# Design review: a minibinder against an Actinomycetes site-specific integrase

A loop asparagine, within reach of several binder side chains at once, distinguished this site on a site-specific integrase from Actinomycetes. Arginines, histidines and tyrosines made up much of the surrounding surface. All structures and binding outcomes here were computed, and none was measured in an assay.

Target sequence: MRCIYRHAVMDGLIREADNPAARVAKPRRLASTRRALPAAQLAAISHIAVTTGNDPHLDSLLIRLHLETACRRGGALALRPRDLDPDQCLIYLREKGGTSRWQPVSPTLMRHLVTHHAERGDDDRNGSLLRYHSGRPLTYRRYDHLWHRIGTHLPWVAAQQVSTHWLRHTTLTWVERTCSYAVARAYAGHSGKNDAGTTMTYVRAEVQEVAAALATLTGEPHPLAGPDTSTHNRPPTEDSASA

Starting binder, 72 residues: MTKEEKIKIQSELVEKLLEEMVKEKLWASEEGQDKVFARILEIVSDNDKLMANYLEKAEEVIMEELAKARAQ

Predicted structure:
């Protein structure tokens, strides 16, 4: 299975994410034991998803989708074929309680989404994108059963109630530390810039920052991330600190 | 007992459970559905593929019954 994170970057990110002394300003989560998942745990989850059950392609797609986009379960289940933009490698996410936004995905993930639709979809471009082999739309039940199955093989998944939200937390923690808090907020759909009819110019700039973060995360170029020299254009996101 | 014999028994138990789900209308509420799924997980706890197949089958039966109820 292709590594979900770039090997060298993921090693550094995951070590810091597991560090109990890493007291970055996390959202207030009283009594929460939730933390970013280390690379080894992500690999174990992915391995179980691919090697057990009855639909390894679907389950692998779901895990990759959530790791790349940090979207919530509801956002993934709401995706329609019309929400895919293969040329720009973007998906349109509509999440309850959050903003609607164009979210970058890797070219590899986009190919998998397009293939999934081609193999399992019907003519209704407004229907559900994610489907069983039978062509029936996925529901939240597939997620519940996926995580239960993973938990039977990985006791720490069951004991800590690891689920899709942990994948989102893992990605957002990495983005915050590697890029900036502002980019992580945009990645999560919490920037506030995508609401209320935000202009395409403003939306485009924000999407390009998220795409650059995604390209670093996956090690795969993104059409909107720009040239390879974009690493020299990393935002001054540790904020001059002069303030 | 052989693996094949165990699978046959597990399959028969789940098929009977699905028949009872339809008969007792457990498909009509989320609570009823959850009981059926939990029972499948117990019956087929040691065979990941068979479990996944029957969880998906149960969801299919639930959706068929809901669709019939809507169509009157």
């Amino acid at each position: 299975m292709r590594c979900i994170y770039r090997h060298a970057v993921m090693d550094g990110l995951i070590r810091e994410a597991d560090n109990p002394a890493a007291r970055v300003a996390k959202p207030r989560r009283l009594a929460s034991t939730r933390r970013a998942l280390p690379a080894a745990q992500l690999a174990a989850i992915s391995h179980i998803a691919v090697t057990t059950g009855n639909d390894p392609h679907l389950d692998s797609l779901l895990i990759r989708l959530h790791l790349e986009t940090a979207c919530r379960r509801g956002g993934a289940l709401a995706l329609r074929p019309r929400d895919l933009d293969p040329d720009q490698c973007l998906i349109y996410l509509r999440e309850k309680g959050g903003t609607s936004r164009w979210q970058p995905v890797s070219p590899t993930l986009m190919r998998h989404l397009v293939t999934h639709h081609a193999e399992r979809g019907d003519d209704d471009r407004n229907g559900s994108l994610l489907r069983y082999h039978s062509g029936r739309p996925l529901t939240y039940r597939r997620y519940d059963h996926l995580w239960h199955r993973i938990g039977t093989h990985l006791p720490w998944v069951a004991a800590q109630q690891v689920s899709t939200h942990w994948l989102r937390h893992t990605t957002l923690t990495w983005v915050e530390r590697t890029c900036s808090y502002a980019v992580a907020r945009a990645y999560a759909g919490h920037s506030g810039k995508n609401d209320a009819g935000t202009t395409m110019t403003y939306v485009r700039a924000e999407v390009q920052e998220v795409a650059a973060a995604l390209a670093t995360l996956t090690g795969e170029p993104h059409p909107l991330a720009g040239p390879d020299t974009s690493t020299h254009n990393r935002p001054p996101t540790e904020d001059s600190a002069s303030a | 007992m052989t693996k094949e014999e165990k699978i046959k028994i597990q399959s028969e138990l789940v098929e009977k459970l699905l028949e009872e789900m339809v008969k007792e209308k457990l498909w009509a509420s989320e609570e009823g559905q959850d009981k059926v799924f939990a029972r499948i997980l117990e019956i087929v706890s040691d065979n990941d593929k068979l479990m996944a197949n029957y969880l998906e089958k149960a969801e299919e039966v639930i959706m068929e019954e809901l669709a019939k109820a809507r169509a009157q």

The binder met the target through helices 2 and 3. Each candidate was made from the best design so far, the incumbent, and compared with it.

## L41T+D48S

In silico, L41T+D48S lowered affinity sharply. Binder L41, in helix 2, had rested against target H148, while D48, in helix 3, had touched target T52 and R149 and hydrogen-bonded to H153. The candidate had no reliable bound arrangement. Both smaller side chains may have given up contact, but their effects could not be separated.

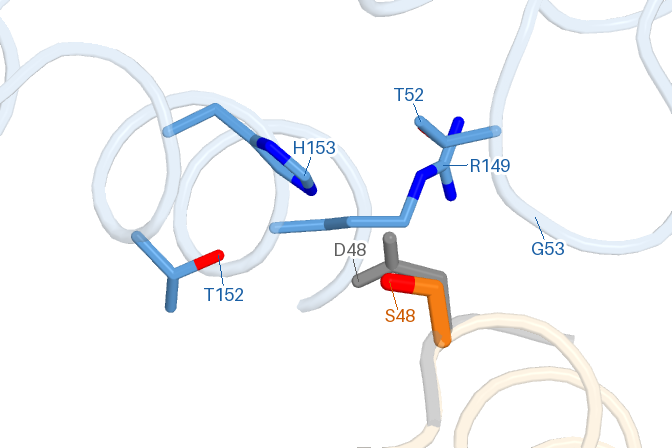
D48S overlaid on the earlier pose near target T52, R149 and H153, with the old side chain gray, the new one orange and target residues blue. Each close-up shows one of several predicted models, with close polar atoms joined by dashes; a bond that most other predictions lack is treated as absent in the text.

## E60D

Against the incumbent, E60D was logged as far worse in predicted binding. Binder E60, in helix 3, had formed a salt bridge with target R136. Aspartate kept the charge on a shorter side chain, yet the binder could no longer be placed with confidence. That contact alone did not explain so large a loss.

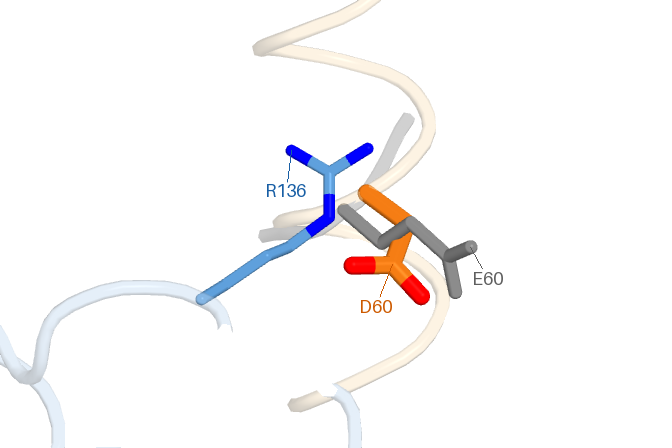
E60D beside target R136.

## E56I

For E56I, modelled binding was much lower. Binder E56, in helix 3, had hydrogen-bonded to target N54 and lain against Y132. Isoleucine has neither a charge nor a hydrogen-bonding side chain, which may be why no convincing complex emerged.

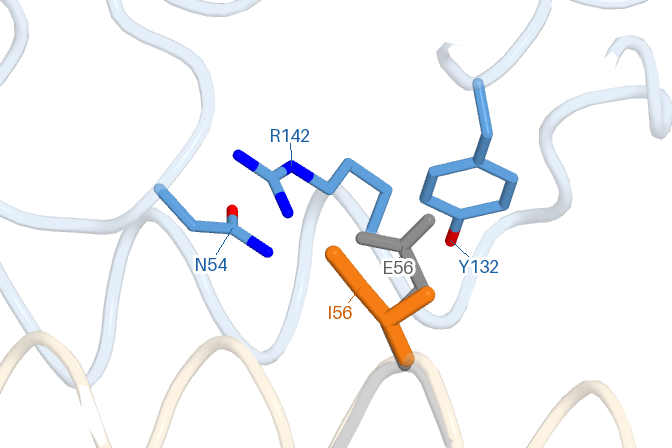
E56I superimposed on the earlier pose, with target N54, Y132 and R142.

## L41Y+A52D

My read on L41Y+A52D was a large predicted gain in affinity. Binder Y41 kept the leucine's contact with target H148 and added packing and a hydrogen bond to H145. Binder A52, in helix 3, had simply sat against target G53 and N54. Aspartate there also hydrogen-bonded to the N54 backbone and formed salt bridges with target R142 and R149, which plausibly outweighed the like charge of nearby target D59.

Elsewhere, binder E59 gained a salt bridge to target R136 but stopped packing against Y132, and binder D48 lost its packing against target H153. Neither substitution could be credited alone, and both were carried forward.

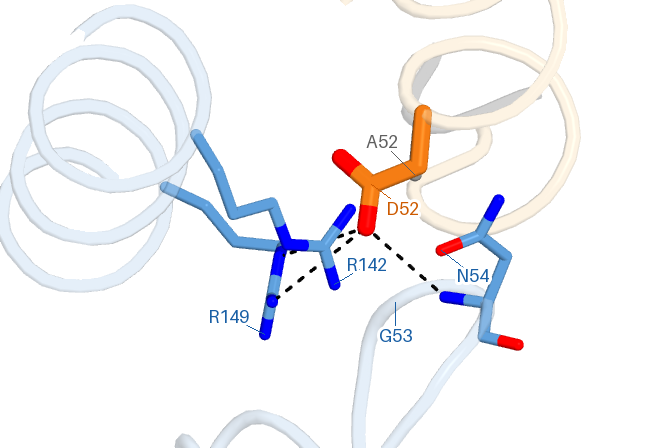
A52D among target G53, N54, R142 and R149.

## F37T+D52T

Introducing F37T+D52T decreased predicted affinity. Binder F37, in helix 2, had lain against target R141 and H145, which threonine only grazed. At binder position 52, threonine still touched target N54 but lost the backbone hydrogen bond and both salt bridges. Either the thinner packing or the missing charge could have been responsible.

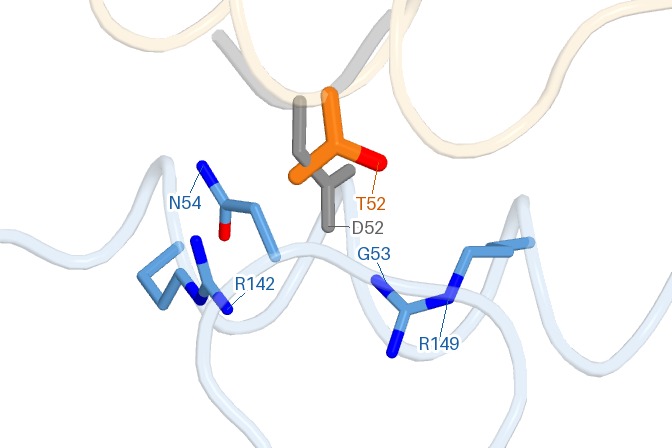
D52T with target G53, N54, R142 and R149.

## D48N+E56L

By computation, D48N+E56L cut affinity steeply. Binder D48 had hydrogen-bonded to target H153, and binder E56 had engaged target N54, Y132 and, through a backbone hydrogen bond, R136. The candidate's placement was uncertain. Removing two negative charges opposite an arginine-rich surface was a likely cause, even though asparagine nearly preserved the shape of aspartate.

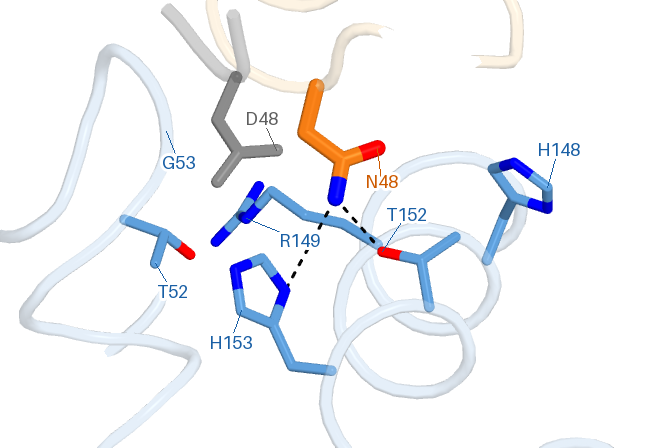
D48N near target T52, R149 and H153.

## N53E

N53E came out worse than the incumbent in predicted binding. Binder N53, in helix 3, had hydrogen-bonded to target N54. Glutamate kept such a bond and added packing against the same residue, so the contacts did not account for the decline.

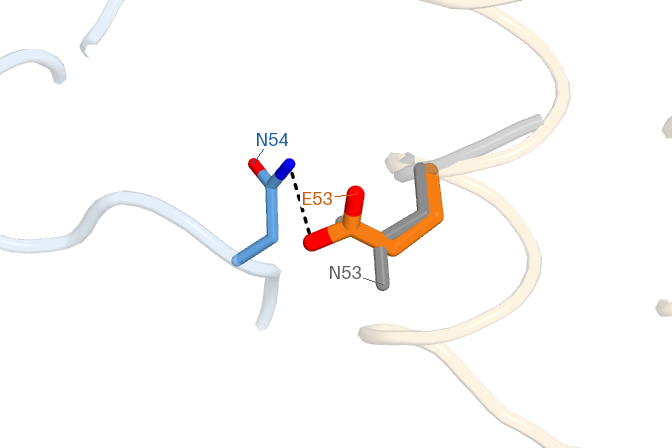
N53E beside target N54.

## E31A+M63E

For E31A+M63E, computed binding was higher. Binder M63, in helix 3, had only brushed target R136, whereas glutamate formed a salt bridge with it. Binder position 31, in helix 2, had no lasting target contact before or after. The new charge pair offered a plausible explanation, although an indirect effect of E31A could not be excluded. Both substitutions joined the incumbent.

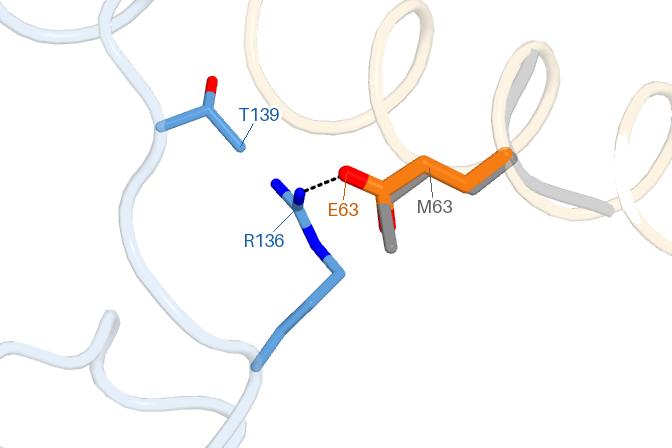
M63E with target R136 and T139.

## E56D+E59F

I read E56D+E59F as a large loss in expected affinity. Binder D56 retained the glutamate's contacts with target N54 and Y132, and the salt bridge it had by then with R142. Binder F59 lay against target T139 and R141 but gave up hydrogen bonds to Y132 and T139 and the salt bridge to R136. Binder Y41 also lost its hydrogen bond to target H145. The contacts pointed toward E59F, though no candidate tested it alone.

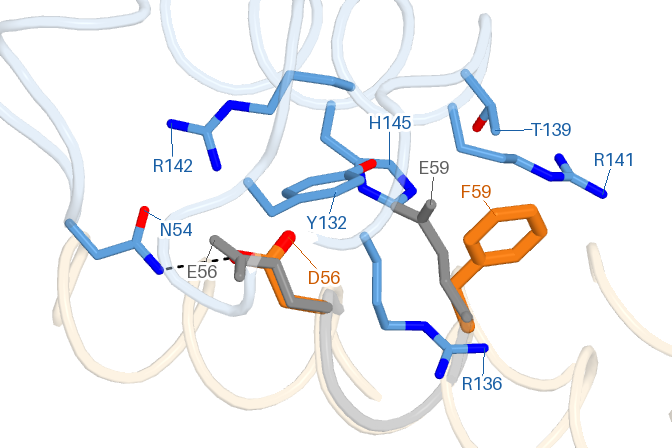
E56D+E59F with target N54, Y132, R136, T139, R141 and R142.

## D48L+E56I

Introducing D48L+E56I greatly decreased modelled affinity. Hydrophobic side chains replaced the binder acids that had bonded to target H153, N54 and R142, and no dependable complex was found. E56I had already been very costly on its own in the starting design, so this said little about leucine at position 48.

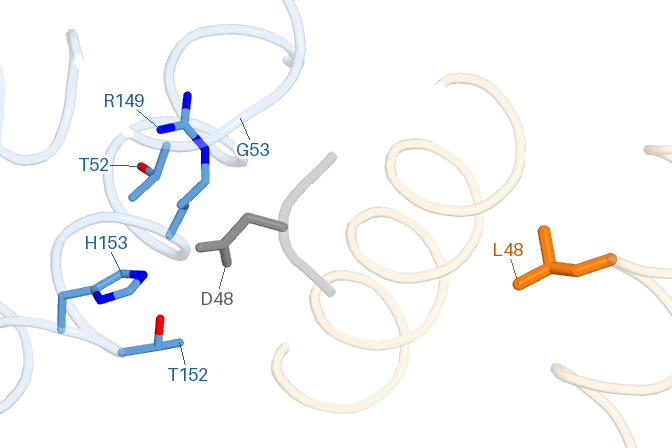
D48L laid over the earlier pose, near target T52, R149 and H153.

## F37E+E60D

In silico, F37E+E60D reduced affinity. Binder E37 kept the ring's packing partners, adding a salt bridge to target R141 and a hydrogen bond to H145. Binder D60 formed a salt bridge with target R136, which E60 had been scarcely touching, so aspartate could evidently reach it. However, binder Y41 lost its hydrogen bond to target H145, and binder E63 its bridge to target R136. The new bonds may merely have displaced existing ones.

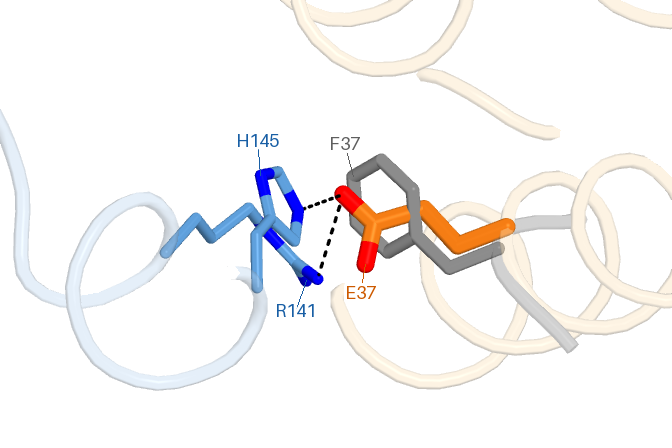
F37E beside target R141 and H145.

## L13E

Set against the incumbent, L13E registered as better in predicted binding. Neither leucine nor glutamate at this helix 1 position held a steady contact with the target. Elsewhere, binder Y41 regained packing against target H145, while binder E63 lost its salt bridge to target R136. A shift in the helices or a more negative overall charge might have helped, but the contacts gave no clear reason. L13E was carried forward.

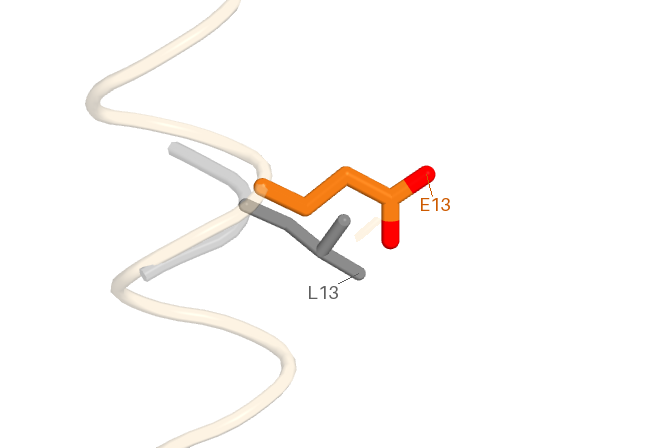
L13E, with no target residue near enough to be drawn.

## F37M+D48V

For F37M+D48V, expected binding was far lower. The binder gave up the aromatic ring that had met target R141 and H145, along with the carboxylate that had bonded to target H153. With no trustworthy bound structure, the loss could not be assigned to either substitution.

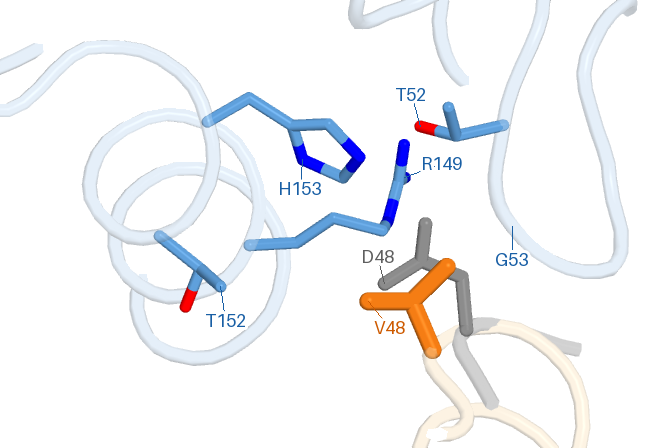
D48V near target T52, R149 and H153.

## N53K

My read on N53K was a large predicted drop in affinity. The hydrogen bond from binder N53 to target N54 gave way to a glancing contact. Binder K49 also lost its packing against target N54, and binder Y41 against target H145, although binder E63 recovered its bridge to target R136. Positive charge probably suited this basic surface poorly. Since glutamate had also fared worse, asparagine's compact, neutral amide may have mattered too.

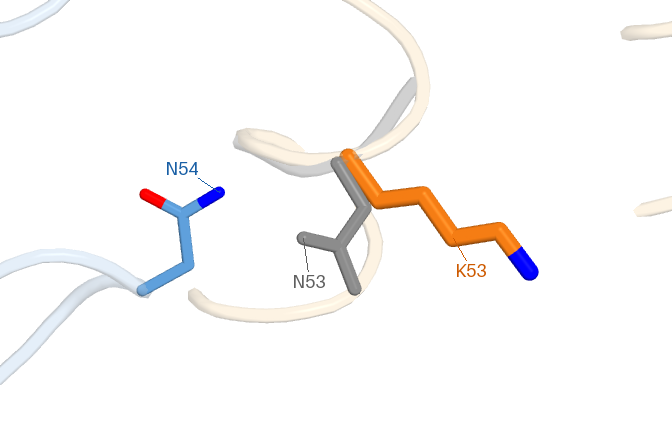
N53K beside target N54.

## D48Q+D52W

Introducing D48Q+D52W severely decreased computed affinity. Binder D48 had bonded to target H153, and binder D52 to the target N54 backbone, R142 and R149. No credible complex remained. Both charges were gone, and tryptophan may also have been too bulky beside the target loop.

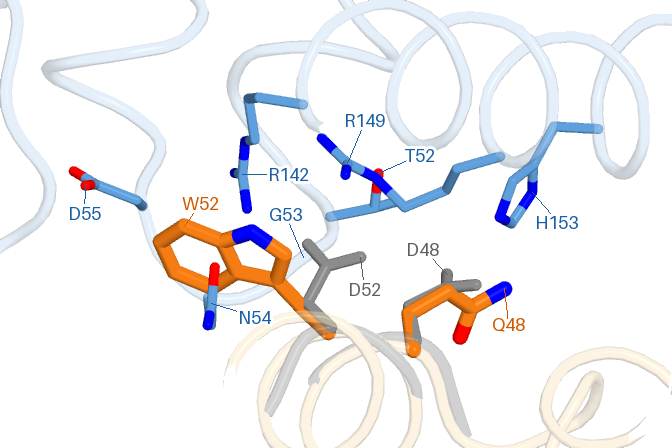
D48Q+D52W overlaid on the earlier pose, with target T52, N54, R142, R149 and H153.

## The resulting design

The best design carried L13E+E31A+L41Y+A52D+M63E. It was predicted to bind far better than the start, and its interface was modelled with confidence.

Final sequence: MTKEEKIKIQSEEVEKLLEEMVKEKLWASEAGQDKVFARIYEIVSDNDKLMDNYLEKAEEVIEEELAKARAQ

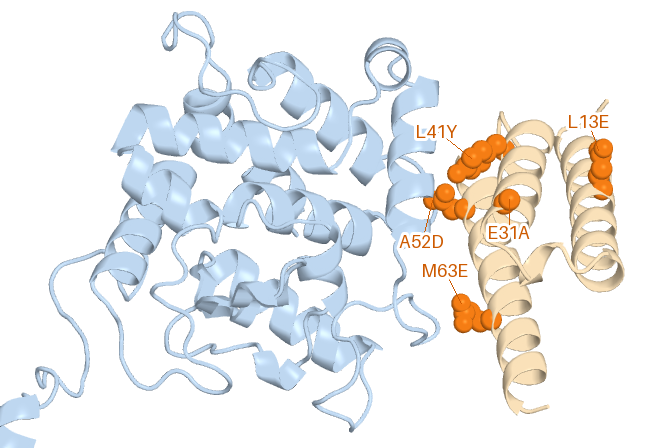
The whole final complex, with the target pale blue, the binder pale orange and the side chains that differ from the start as orange spheres.

## What this target wanted from a binder

The predictions favored well-placed acids along binder helix 3: D48 at target H153, D52 between target R142 and R149, E56 at target N54 and R142, and E59 at target Y132, T139 and R136. Of these positions, only 56 was changed alone. Single substitutions also supported keeping binder N53 opposite target N54, and glutamate over aspartate at binder position 60.

On helix 2, the predictions favored aromatic side chains, with binder F37 and Y41 covering target R141, H145 and H148, though that evidence came from paired substitutions. Binder E30, Q33 and D34 made polar contacts with target Y140 and R141 but were never varied. The binder's retained E13, A31 and E63 lay outside the final set of steady contacts.

The predictions disfavored candidates that stripped the helix 3 acids of their charge, replaced the ring at binder position 37 or put lysine at 53. Extra negative charge was no general remedy, since candidates with glutamate at binder position 37 or 53 also lost predicted affinity.